Substitutions in a minibinder against ureidoglycolate lyase

The binder covers a patch of Pseudomonas putida ureidoglycolate lyase where the start of the target chain meets a largely nonpolar loop and short helical stretches bearing polar and acidic side chains. It is a 72-residue minibinder that lays two helices across this surface. All structures and binding outcomes here come from computation, not measurement.

Target sequence: MRTLMIEPLTKEAFAQFGDVIETDGSDHFMINNGSTMRFHKLATVETAEPEDKAIISIFRADAQDMPLTVRMLERHPLGSQAFIPLLGNPFLIVVAPVGDAPVSGLVRAFRSNGRQGVNYHRGVWHHPVLTIEKRDDFLVVDRSGSGNNCDEHYFTEEQMLILNPHQ

Starting binder: GLSKEEKEKLKKELTEAFQKIIADILVTLYNGFMRKFGGKASPEEKAAFIKFLTDLEDAFFEKLREVLKGID

Target residues are labelled as such, and all others belong to the binder. Binder positions 15 to 36 lie in the first helix, and 43 to 68 in the second.

1. This variant has phenylalanine in place of Ala23, valine in place of Tyr30, glutamine in place of Glu57 and tryptophan in place of Phe61. Ala23 sits against target Arg2 and Gly105, Tyr30 hydrogen-bonds to target Gln16, Glu57 bonds to the backbone of target Ser104 and Gly105, and Phe61 rests on target Glu158 and Gln159. As far as predicted binding goes, the set is highly detrimental, and the start remains the running best. No reliable pose emerges, so contacts cannot explain the loss.

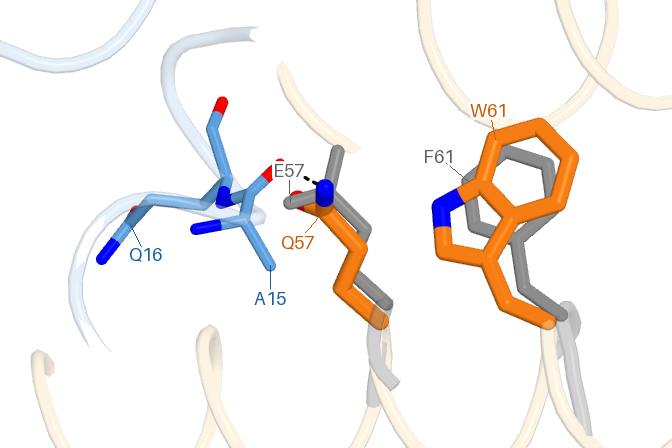
Glutamine in place of Glu57 and tryptophan in place of Phe61 near target Ala15 and Gln16, with the old binder overlaid on the new pose (old side chains gray, new orange, target blue). Here and below, any dashes link polar atoms that lie close in one sampled model; the discussion ignores those that don't recur across predictions.

2. Threonine goes in place of Val27, valine in place of Ile50 and alanine in place of Thr54. Val27 touches target Leu106, Ile50 target Gly99, and Thr54 target Ala101 and Val103. The variant is predicted to bind more tightly than the running best and replaces it. Thr27 hydrogen-bonds to the backbone of target Gly105, Glu57 gains a bond to target Gln159, and Val50 and Ala54 only graze the loop. The added hydroxyl or reduced bulk may help, but neither is isolated.

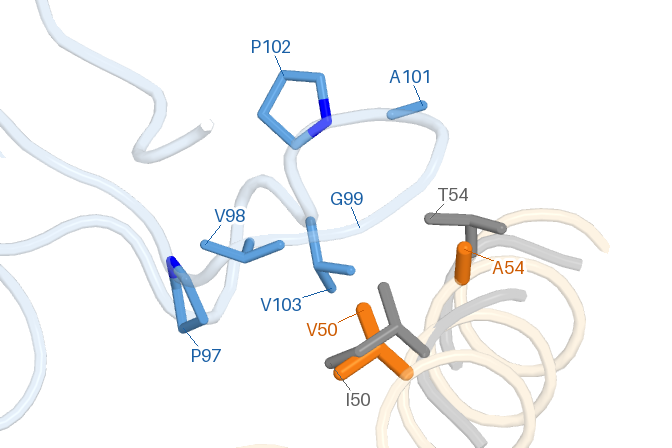
Valine in place of Ile50 and alanine in place of Thr54, beside the target loop from Pro97 to Val103.

3. The substitutions are tyrosine in place of both Ala23 and Glu57, serine in place of Asp58 and asparagine in place of Phe61. Ala23 meets target Arg2 and Gly105, while the others together engage target Ser104, Gly105, Glu158 and Gln159. Set against the running best, this is a far weaker predicted binder. Its placement is uncertain; possibly the large rings do not fit so near the target backbone.

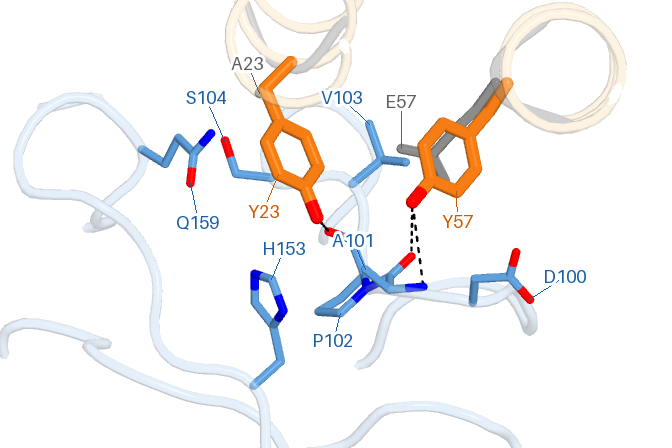
Tyrosine in place of Ala23 and Glu57 near target Val103, Ser104 and Gln159, with the old binder overlaid on the new pose.

4. Valine goes in place of Phe18, glutamate in place of Lys20 and lysine in place of Glu66. None of the old residues keeps steady contact with the target. For modelled binding, the changes are inconsequential, and the running best stands. Glu20 reaches target Arg2, a sensible charge pairing that brings no evident gain in this combination.

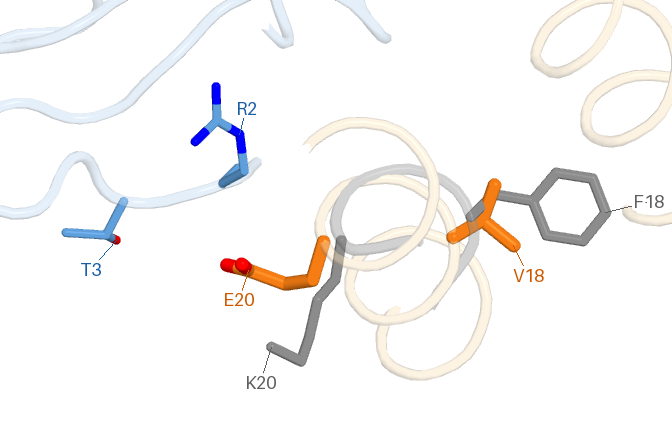
Glutamate in place of Lys20 and valine in place of Phe18, with target Arg2 and Thr3.

5. This variant has valine in place of Phe18, alanine in place of Phe60 and lysine in place of Glu66, all positions without lasting target contact. As far as computed binding goes, the set is neutral, and it is not kept. Arg65 settles against target Glu158, but the new residues stay off the target, which probably explains the similar result.

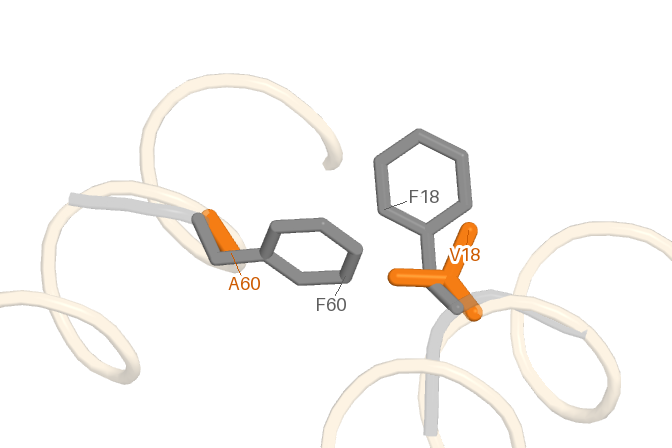
Valine in place of Phe18 and alanine in place of Phe60, with no target residue close enough to draw.

6. Tyrosine goes in place of Ala23, isoleucine in place of Leu53, tryptophan in place of Ala54 and histidine in place of Asp58. Ala23 adjoins target Arg2 and Gly105, Leu53 and Ala54 brush target Val103, and Asp58 hydrogen-bonds to target Gln159. The variant is expected to bind far less tightly than the running best. Tyr23, Ile53 and Trp54 all contact the target, but His58 does not, and Gln19 loses its bonds to the backbone of target Met1 and Glu158. The added bulk may lever the helices out of position.

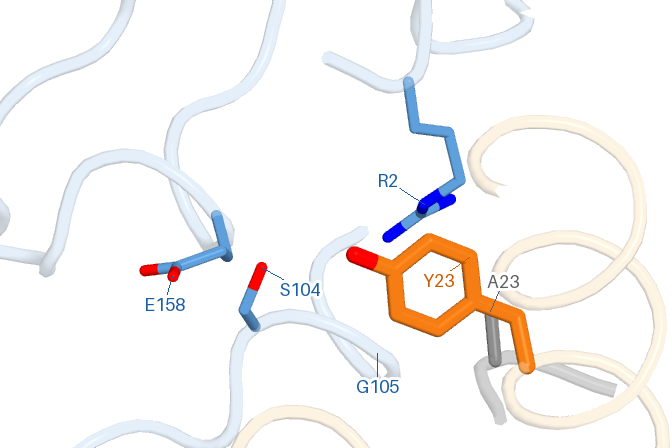
Tyrosine in place of Ala23, among target Arg2, Ser104, Gly105 and Glu158.

7. The substitutions are valine in place of Thr27, isoleucine in place of Val50 and serine in place of Phe60. Thr27 bonds to target Gly105, Val50 skims the target loop, and Phe60 has no steady partner. Set against the running best, this is an equivalent predicted binder and is not kept. Val27 cannot make the hydrogen bond and Ile50 touches the loop only lightly, while Leu53 and Glu57 gain contact with target Val103. The Thr27 bond therefore seems dispensable here.

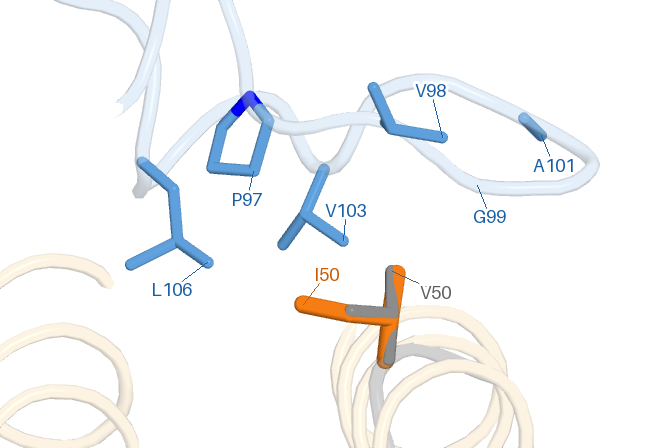
Isoleucine in place of Val50, with target Pro97, Val98, Gly99, Ala101, Val103 and Leu106.

8. Phenylalanine goes in place of Lys20, valine in place of Thr27, glutamate in place of Lys36 and proline in place of Lys63. Of the old residues, only Thr27 holds the target, at Gly105. For predicted binding, the combination is harmful. Phe20 lies against target Arg2 and Val27 against target Leu106, but Gln19 loses its bond to target Met1 and Phe61 leaves target Gln159. Proline, which lacks a backbone amide hydrogen, may distort the second helix.

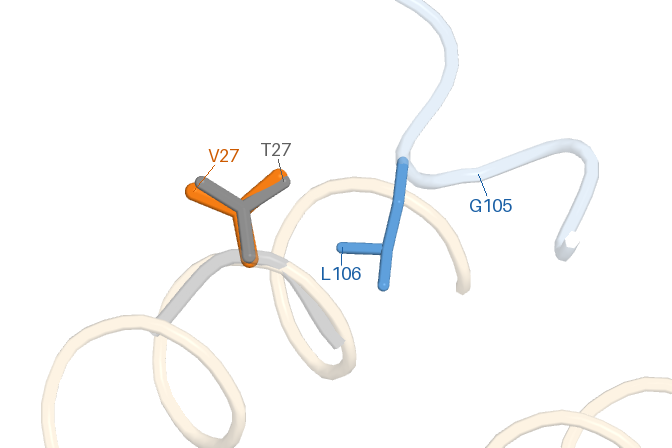
Valine in place of Thr27, beside target Gly105 and Leu106.

9. This variant has aspartate in place of Gln19, histidine in place of Tyr30 and asparagine in place of Ala54. Gln19 bridges the backbones of target Met1 and Glu158, Tyr30 bonds to target Gln16, and Ala54 grazes target Val103. As far as modelled binding goes, the set is strongly detrimental. Asp19 bonds to target Met1 and Arg2 but misses target Glu158, His30 still covers target Pro97 and Leu106 but misses target Gln16, and Asn54 meets target Val103. The shorter side chains at 19 and 30 may lack the necessary reach.

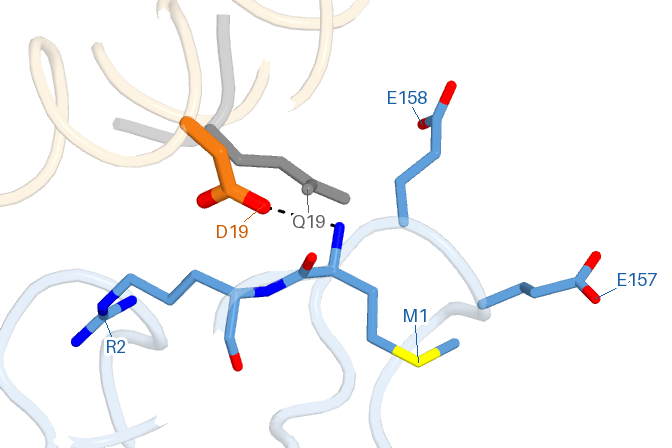
Aspartate in place of Gln19, with target Met1, Arg2, Glu157 and Glu158.

10. Glutamate goes in place of Lys20, alanine in place of Pro43, asparagine in place of Asp58 and lysine in place of Leu68. Among these, only Asp58 has a steady partner, target Gln159. The variant is predicted to bind slightly more tightly and becomes the running best. Asn58 preserves the hydrogen bond, Glu20 rests on target Arg2, and Lys68 forms a salt bridge with target Glu158. Better charge matching is a plausible reason, although no single substitution can be credited.

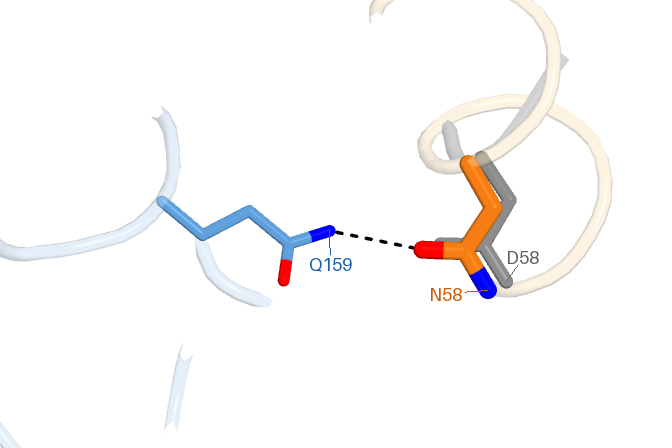
Asparagine in place of Asp58, beside target Gln159.

11. The substitutions are asparagine in place of both Gln19 and Phe61, glutamine in place of Ala23 and leucine in place of Thr27. Gln19 and Phe61 both engage target Glu158, Ala23 meets target Arg2 and Gly105, and Thr27 now only brushes target Gly105 and Leu106. Set against the running best, this is a much weaker predicted binder. Gln23 bonds to target Arg2 and Leu27 contacts target Leu106, but Asn19 makes no backbone bonds, Asn61 scarcely reaches the target, and Tyr30 loses its bond to target Gln16. The losses apparently outweigh the gains.

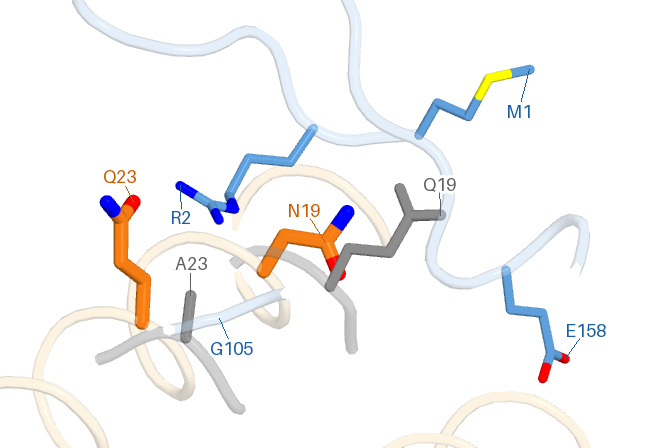
Asparagine in place of Gln19 and glutamine in place of Ala23, with target Met1, Arg2, Gly105 and Glu158.

12. Asparagine goes in place of Leu26, arginine in place of Glu57 and histidine in place of Arg65. Leu26 touches target Leu106, Glu57 bonds to target Ser104, Gly105 and Gln159, and Arg65 forms a salt bridge with target Glu158. For computed binding, the changes are very harmful. There is no dependable pose to interpret, though arginine presumably cannot replace a carboxylate that accepts backbone hydrogen bonds.

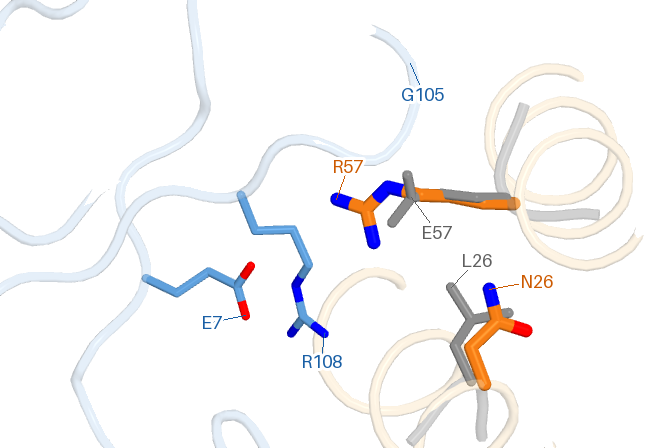
Arginine in place of Glu57 and asparagine in place of Leu26 near target Glu7, Gly105 and Arg108, with the old binder overlaid on the new pose.

13. This variant has valine in place of Gln19, tyrosine in place of Glu20, aspartate in place of Thr27 and histidine in place of Arg65. Gln19 links target Met1 and Glu158, Glu20 meets target Arg2, Thr27 skims target Gly105 and Leu106, and Arg65 pairs with target Glu158. As far as predicted binding goes, the set is detrimental. Tyr20 bonds to the backbone of target Thr3, His65 bonds to target Glu158, and Asp27 makes little contact. These probably fail to offset losing the Gln19 bonds, the Arg65 salt bridge and the bonds to target Gln159.

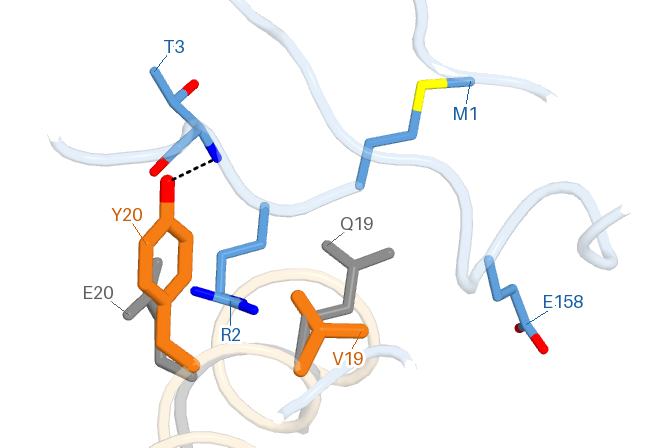
Valine in place of Gln19 and tyrosine in place of Glu20, with target Met1, Arg2, Thr3 and Glu158.

14. Valine in place of Phe18, alanine in place of Phe60 and lysine in place of Glu66 recur, again at positions without steady target contact. The variant is predicted to bind slightly more tightly than the running best and replaces it. The new residues remain off the target, while Glu16 reaches target Met1 and Gln19 shifts a backbone bond from target Met1 to Arg2. The same set is neutral in variant 5, so this small effect may depend on the background; the contacts do not clearly explain it.

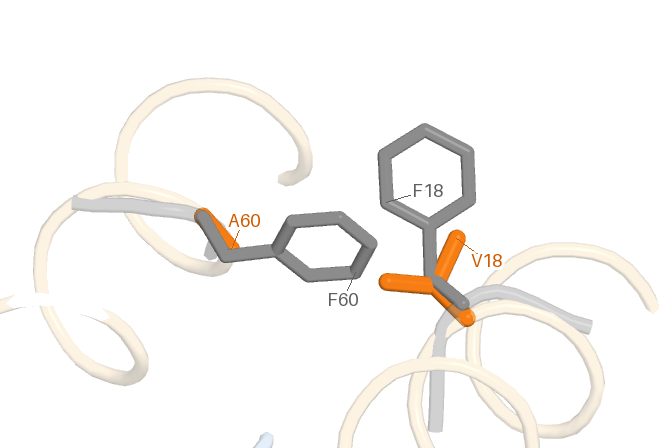
Valine in place of Phe18 and alanine in place of Phe60, with no target residue near enough to show.

The best design overall is variant 14, which also carries the substitutions of variants 2 and 10. It is predicted to bind far better than the start, with a confidently modelled interface.

Final binder: GLSKEEKEKLKKELTEAVQEIIADILTTLYNGFMRKFGGKASAEEKAAFVKFLADLENAAFEKLRKVKKGID

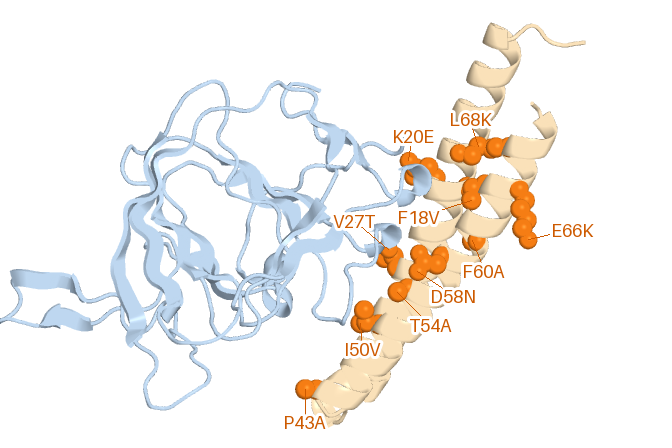
The final complex, with the target pale blue, the binder pale orange and side chains that differ from the start as orange spheres.

On the first helix, the predictions favor glutamine at 19 to span the backbones of target Arg2 and Glu158, a small residue at 23, and tyrosine at 30 to bond with target Gln16 while covering target Pro97 and Leu106. On the second, they favor glutamate at 57 for the backbone of target Ser104 and Gly105, asparagine or aspartate at 58 for target Gln159, and phenylalanine at 61 against target Glu158 and Gln159. Positive charges at 65 and 68 suit target Glu158, glutamate at 20 suits target Arg2, and position 27 appears to accept threonine or valine. They disfavor bulk at 23 and 54, shorter side chains at 19 and 30, replacing Glu57 or Phe61, and proline at 63, although each of these warnings rests on substitutions made in combination.